# Refining a minibinder against a bacterial pyridoxamine 5'-phosphate oxidase

The binder covered a patch of pyridoxamine 5'-phosphate oxidase, from Bacillota, where a methionine-rich helical stretch lay beside strands and loops offering both greasy side chains and exposed backbone. Every structure and outcome described here was computed, and none was measured.

Target sequence: MDEVLKFLTDNKVFYLATVNGDAPALRPFGFAMKYNNKLYFCTANTKNVYKQLKANPKMQISATSPEGKWLRLNGKAVFNTSKESQEAVLNTMPMLKNMYTVGDPTFETFYIDQADATFYDMQGNSHNVKF

Starting binder, 77 residues: GSEEAEIARFLRELSKHYSPRSVNVVREAIEKGNIDFKKVEAEWKELVRRAEGGKESAEAYVKLSDWMRVLMAVLSQ

Structure prediction before any mutation:
Amino acid sequence: MDEVLKFLTDNKVFYLATVNGDAPALRPFGFAMKYNNKLYFCTANTKNVYKQLKANPKMQISATSPEGKWLRLNGKAVFNTSKESQEAVLNTMPMLKNMYTVGDPTFETFYIDQADATFYDMQGNSHNVKF
Amino acid sequence: GSEEAEIARFLRELSKHYSPRSVNVVREAIEKGNIDFKKVEAEWKELVRRAEGGKESAEAYVKLSDWMRVLMAVLSQ
């Protein structure tokens, strides 16, 4: 998990895919943290990504580095929002205080379960981690 | 009022560095109350001040670029 977190945070922006009925949906994300030994993300429950993950928790993340390495991460979203997890988000990335406060009923946190991550390089190498 | 003028100046400053589409995302977020204008403006001004201060300017420009990239991603998700 630590290698995935480092890759996502070093490269700043990653893309999260969801199932929207019988079609894919995709949007940028900019936050990830380790919290209670899980890889956490956040969103607002007014967003389509929230509604889609509640309807079908299957998700995929893709990210790239300037060196031409990339990550493909599969798993299932598990929403687990508390004042403590919200506080952890805002402590990890204070910029998010521009959008959220602790206790905001729209502010949701979720972790990825059954995670299956593959890292690739331009030389044809890959490696896999699961958590 | 006065706050509307401050918002307009802020968006004009952003447009010097970012596309009209990116600036419009920020404008809409402020207008809809999805973002606290005063907090965002304060953070941006501090990053610009450090970038233009000369002493840490290269690192500060990288931080400013990363800040905007992450803000756009969070607002657009």

The binder's fourth helix lay across target Val13, Phe29, Met95 and Met99, while its third helix and the preceding loop met target Asn98. Each trial was compared with the parent sequence, meaning the best design up to that point.

## Trial 1: V74N

Swapping V74N in the binder's fourth helix gave a large predicted gain. Val74 had rested against target Leu96 and Met99. Asn74 kept those contacts and added a hydrogen bond to the backbone of target Gly30. A small amide can satisfy a backbone group where valine cannot, which probably explains the benefit. Binder Ile35 lost touch with target Met99, but the swap was carried forward.

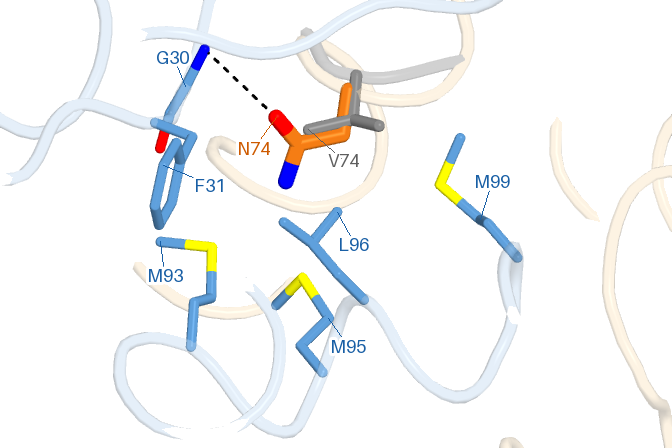
V74N near target Gly30, Leu96 and Met99, with the old side chain in gray, the new one in orange and target residues in blue. These views use one predicted model apiece and draw its polar contacts as dashes; the text follows the consensus of the predictions, so the two can differ.

## Trial 2: L71N, L75E, S76A and Q77R

With L71N, L75E, S76A and Q77R at the binder's C-terminal end, the design ranked far lower and could not be placed reliably. In the parent sequence, Leu71 and Leu75 had covered target Met95 and Met99, Ser76 had been peripheral, and Gln77 had hydrogen-bonded to target Cys42, Thr43 and Lys47. Polar replacements for the leucines may have suited the methionines poorly, though no swap could be singled out.

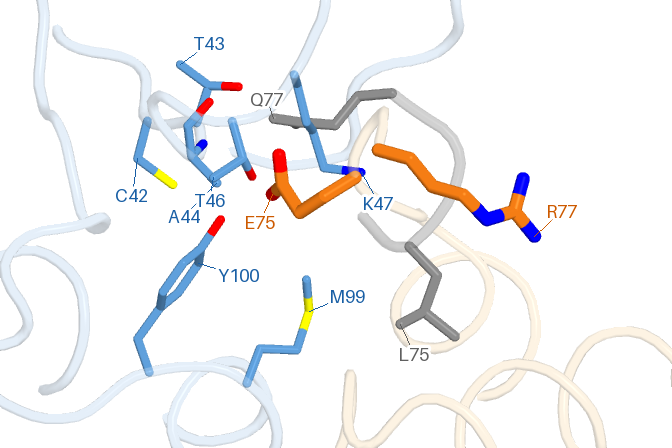
Q77R and L75E laid onto the earlier design's pose, near target Cys42, Thr43, Lys47 and Met99.

## Trial 3: K39I and E43Q

Predicted binding was improved by K39I and E43Q in the third helix. Lys39 had only grazed target Lys97 and Asn98, whereas Ile39 settled against them. Gln43 kept glutamate's hydrogen bond to target Asn98 and added bonds to the backbone of target Pro94 and Met95. Unlike a carboxylate, its amide can donate to backbone carbonyls.

Binder Ile35 also regained target Met99, while Val40 lost its backbone bond to target Asn98. Both swaps entered the parent sequence and share the credit.

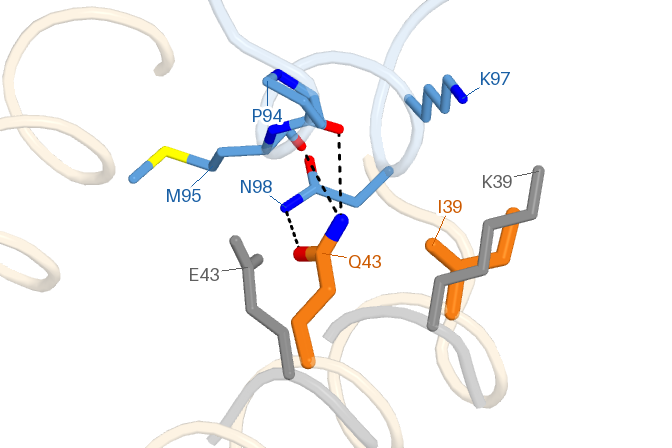
E43Q and K39I beside target Pro94, Met95, Lys97 and Asn98.

## Trial 4: D66E

D66E left predicted binding essentially unchanged. Either acid leaned against target Lys12 from the fourth helix, and the extra length brought no new interaction. Asp66 stayed.

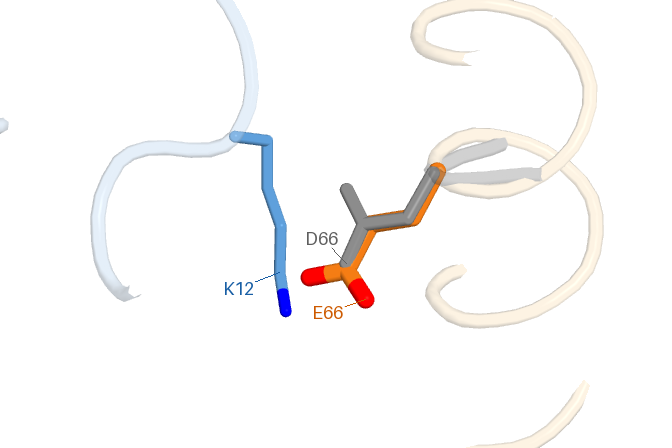
D66E next to target Lys12.

## Trial 5: Q43E and R69I

Combining Q43E with R69I produced a large predicted loss. Glu43 still bonded to target Asn98 but gave up the backbone bonds to target Pro94 and Met95. In the fourth helix, Ile69 hardly reached target Val13, which the longer arginine had lain against. Either loss could have mattered, and neither swap was kept.

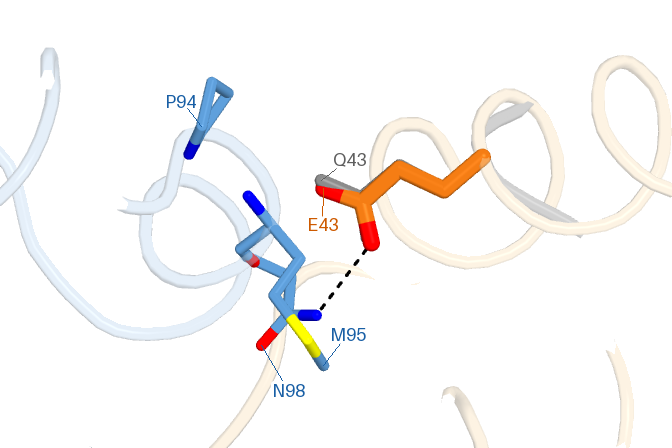
Q43E with target Pro94, Met95 and Asn98.

## Trial 6: N34F and Q43F

The design carrying N34F and Q43F ranked far lower, and its position on the target was uncertain. Binder Asn34, in a loop, had made only glancing contact. Gln43 had been hydrogen-bonded to target Pro94, Met95 and Asn98, so replacing it with a nonpolar ring is the likelier, though unproven, cause.

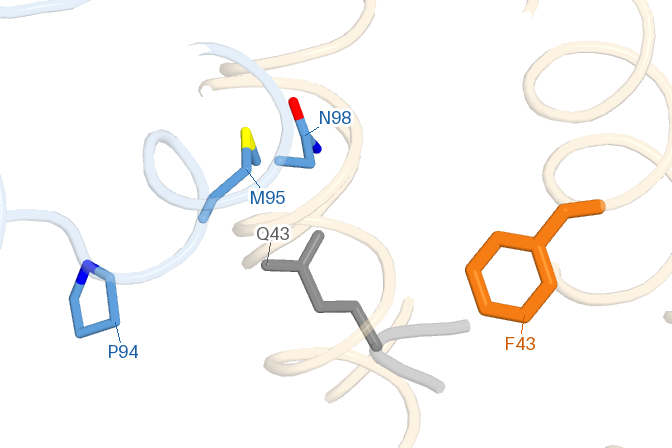
Q43F laid onto the earlier design's pose, near target Pro94, Met95 and Asn98.

## Trial 7: L75A and Q77E

L75A and Q77E reduced predicted binding. Ala75 scarcely reached target Met99, which leucine had covered. Glu77 left glutamine's site at target Phe29, Cys42 and Thr43, forming a salt bridge with target Arg27 and a hydrogen bond to the backbone of target Val49. Binder Asn74 and Ser76 gained hydrogen bonds too, but the new contacts apparently did not repay those lost.

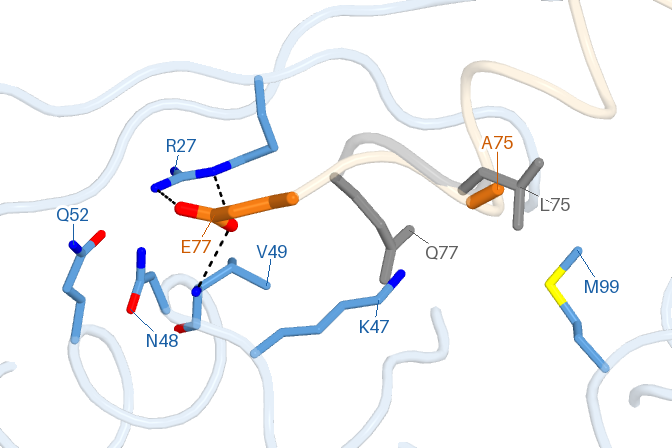
Q77E and L75A near target Arg27, Lys47, Val49 and Met99, with the old binder laid onto the new pose.

## Trial 8: R69I and Q77M

A large predicted loss followed R69I and Q77M. Ile69 again fell short of target Val13. Met77 found greasy neighbours in target Phe29, Phe31 and Leu96 and bonded to target Thr43 through its backbone, but lacked glutamine's bond to target Cys42. Binder Val70 slipped off target Gly30. R69I had now appeared in two steep drops, making it a suspect, although it was never tested alone.

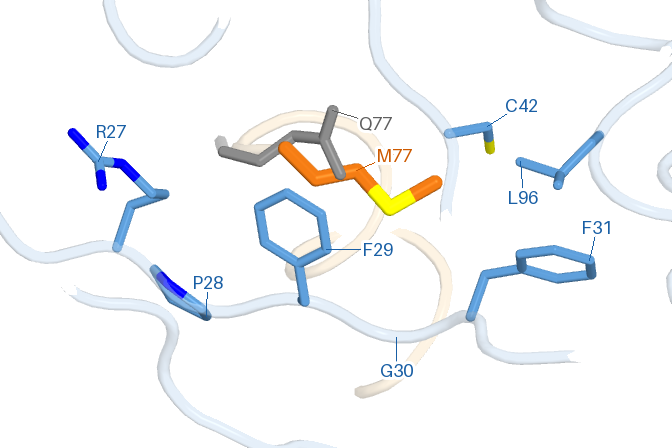
Q77M among target Phe29, Phe31, Cys42 and Leu96.

## Trial 9: Q43R and V70I

Q43R with V70I ranked far lower and yielded no dependable binding arrangement. Val70 had sat in the middle of the interface, among target Lys12, Gly30, Met93 and Met95. Isoleucine may have crowded that spot, or arginine may have been too long to reproduce the hydrogen bonds of binder Gln43.

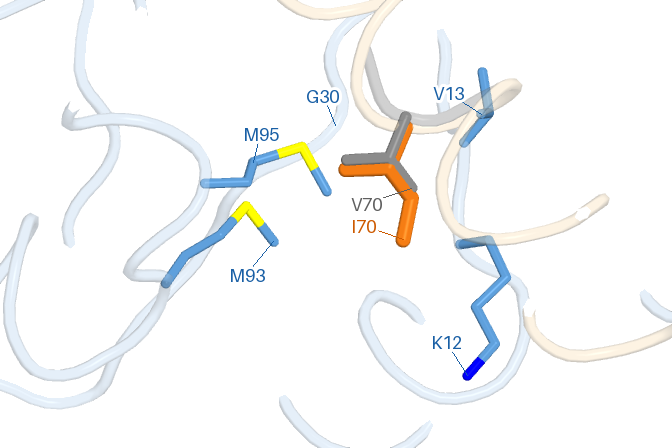
V70I surrounded by target Lys12, Val13, Gly30, Met93 and Met95.

## Trial 10: L75M

On its own, L75M reduced predicted binding. The residue's backbone still hydrogen-bonded to target Lys47, but its side chain no longer met target Met99. Both amino acids are hydrophobic, so leucine's branched shape seems to have mattered here.

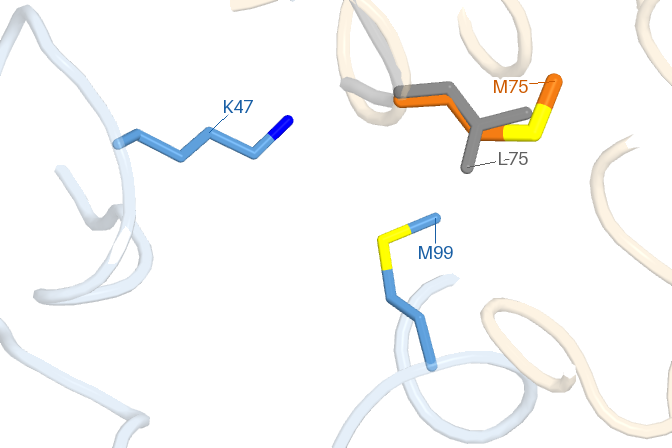
L75M near target Lys47 and Met99.

## Trial 11: Q43H and R69L

Introducing Q43H and R69L brought a large predicted loss, with no trustworthy model of the complex. Histidine can form hydrogen bonds, but its rigid ring may not have reached the backbone of target Pro94 and Met95 as glutamine did. The design also gave up Arg69, which had rested on target Val13, so the cause remained unresolved.

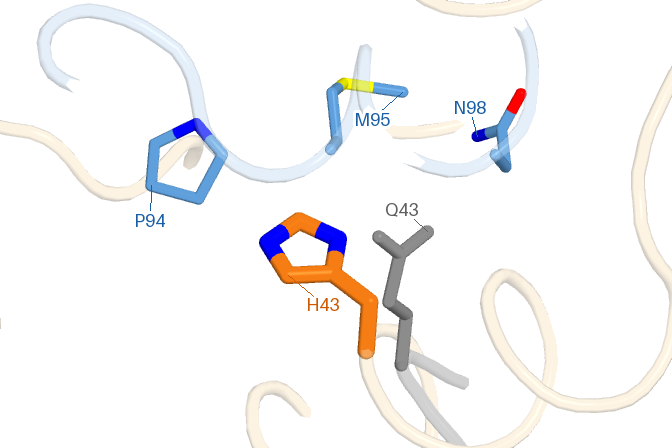
Q43H beside target Pro94, Met95 and Asn98.

## Trial 12: I35V, Q43H, A73M and L75I

The swaps I35V, Q43H, A73M and L75I ranked far below the parent sequence, and the binder's placement was unresolved. Ala73 had fitted against target Val13, Pro28 and Phe29, where methionine might be too bulky. The other swaps altered residues that had held the target's stretch from Pro94 to Met99, so any of them could have contributed.

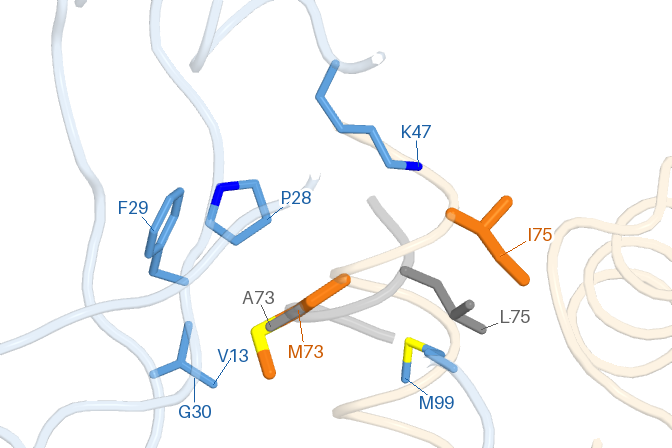
A73M and L75I near target Val13, Pro28, Phe29, Lys47 and Met99.

## Trial 13: N34K, Y61L, V62K and S65R

Together, N34K, Y61L, V62K and S65R gave a predicted gain. Lys34 merely brushed target Asn98 and Met99, as asparagine had. Positions 61, 62 and 65, in the fourth helix, had no lasting contact with the target before or after. The contacts therefore do not explain the result, though an effect on the binder's own fold or charge is possible. All four swaps were carried forward.

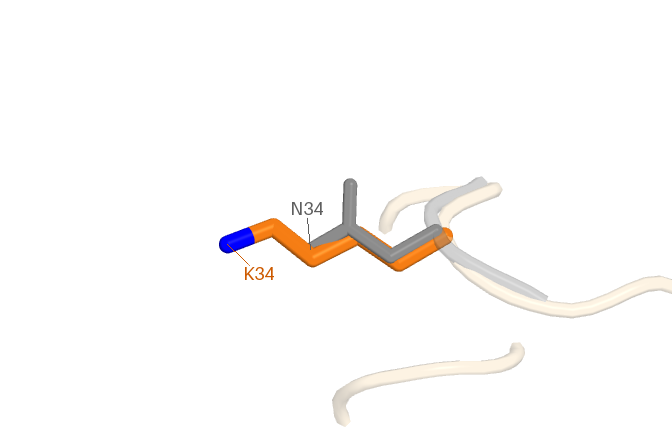
N34K, with no target residue close enough to be drawn.

## Trial 14: R69K and N74V

Predicted binding was reduced by R69K and N74V. Arg69 had lain against target Val13 and, in this parent sequence, bonded to the backbone of target Asn11. Lysine kept the charge but lost the bond and most of the contact. Val74 gave up the bond to target Gly30, consistent with trial 1, although the effects of the swaps could not be separated.

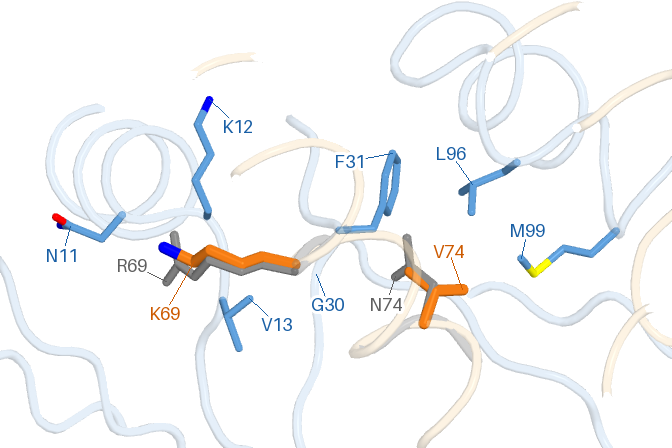
N74V and R69K near target Asn11, Val13, Gly30, Leu96 and Met99.

## Trial 15: Q77I

Q77I ranked lower. The binder's terminal residue lost its hold on target Phe29, Cys42 and Thr43, and only skimmed nearby residues such as target Arg27 and Val49. Binder Asn74 and Ser76 formed new hydrogen bonds, while Leu75 lost its bond to target Lys47. Isoleucine's branched, nonpolar side chain apparently could not settle where glutamine had.

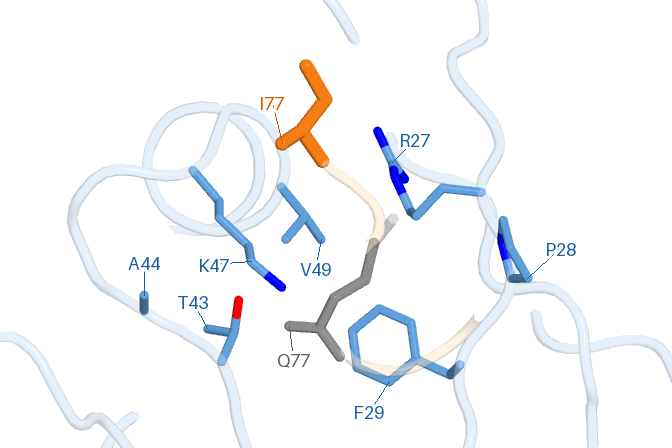
Q77I near target Arg27, Phe29, Thr43, Lys47 and Val49.

## Trial 16: Q77S

With Q77S, the ranking stayed about level. Ser77 lost the bonds to target Cys42 and Lys47, yet still touched target Phe29 and bonded to target Thr43 through its backbone. Remaining in this site may have mattered more than making all of glutamine's bonds. The parent sequence kept Gln77.

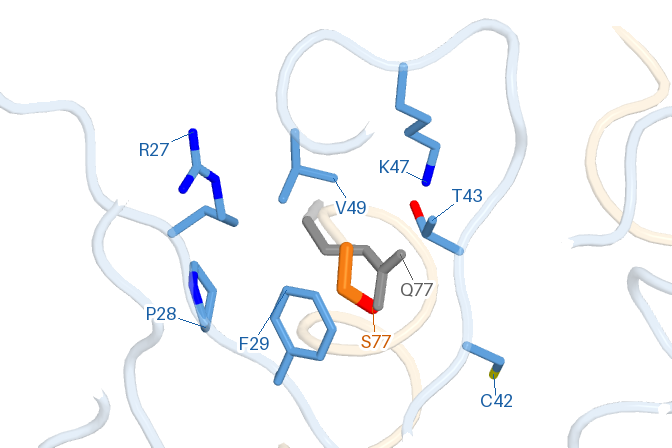
Q77S near target Phe29, Cys42, Thr43 and Lys47.

## Trial 17: I35T and Q43W

Pairing I35T with Q43W led to a large predicted loss and left the binding geometry in doubt. Threonine offered less hydrophobic surface where Ile35 had met target Asn98 and Met99. Tryptophan put a bulky ring in place of the amide that had bonded to target Pro94 and Met95. Either change could have been responsible.

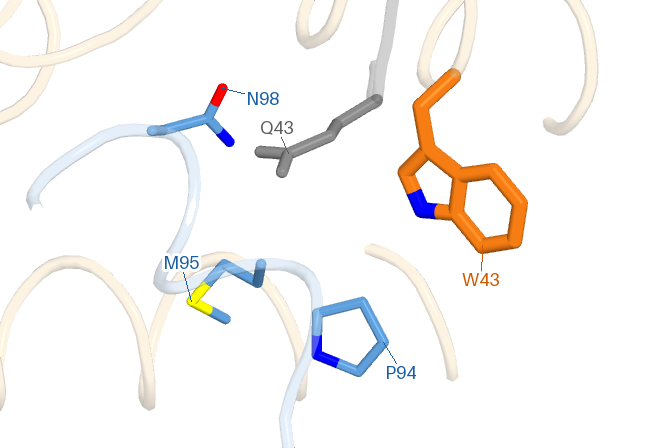
Q43W with target Pro94, Met95 and Asn98.

## The best design

The best design came from trial 13 and carried N34K, K39I, E43Q, Y61L, V62K, S65R and V74N. It ranked far higher than the starting binder, and its interface was predicted with confidence.

Final sequence: GSEEAEIARFLRELSKHYSPRSVNVVREAIEKGKIDFKIVEAQWKELVRRAEGGKESAEALKKLRDWMRVLMANLSQ

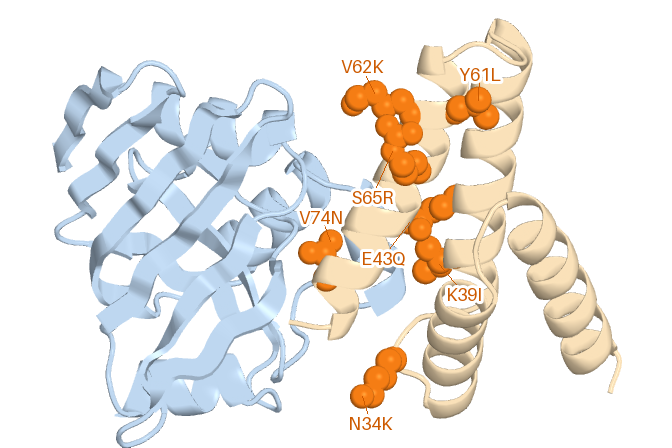
The whole final complex, with the target in pale blue, the binder in pale orange and side chains that differ from the start as orange spheres.

## What this target wants

The predictions favor amides that reach the target's exposed backbone. Binder Asn74, bonded to target Gly30, had the clearest support. Binder Gln43, bonded to target Pro94, Met95 and Asn98, also looked important: every design that replaced it ranked far lower, though always with other swaps present.

Around these, the models favor close hydrophobic contact, with binder Ile35 and Leu75 on target Met99, Ile39 against target Lys97 and Asn98, and Trp67, Val70 and Leu71 on target Met95. They also favor keeping small Ala73 near target Phe29 and Arg69 along target Asn11 and Val13, although neither was changed alone. Binder position 77 accepted glutamine or serine, and position 66 accepted either acid.

The clearest things to avoid, by these predictions, are valine at binder position 74, methionine at 75 and isoleucine at 77. Rings or charges at 43 and shorter side chains at 69 also look risky, on the evidence of combined swaps.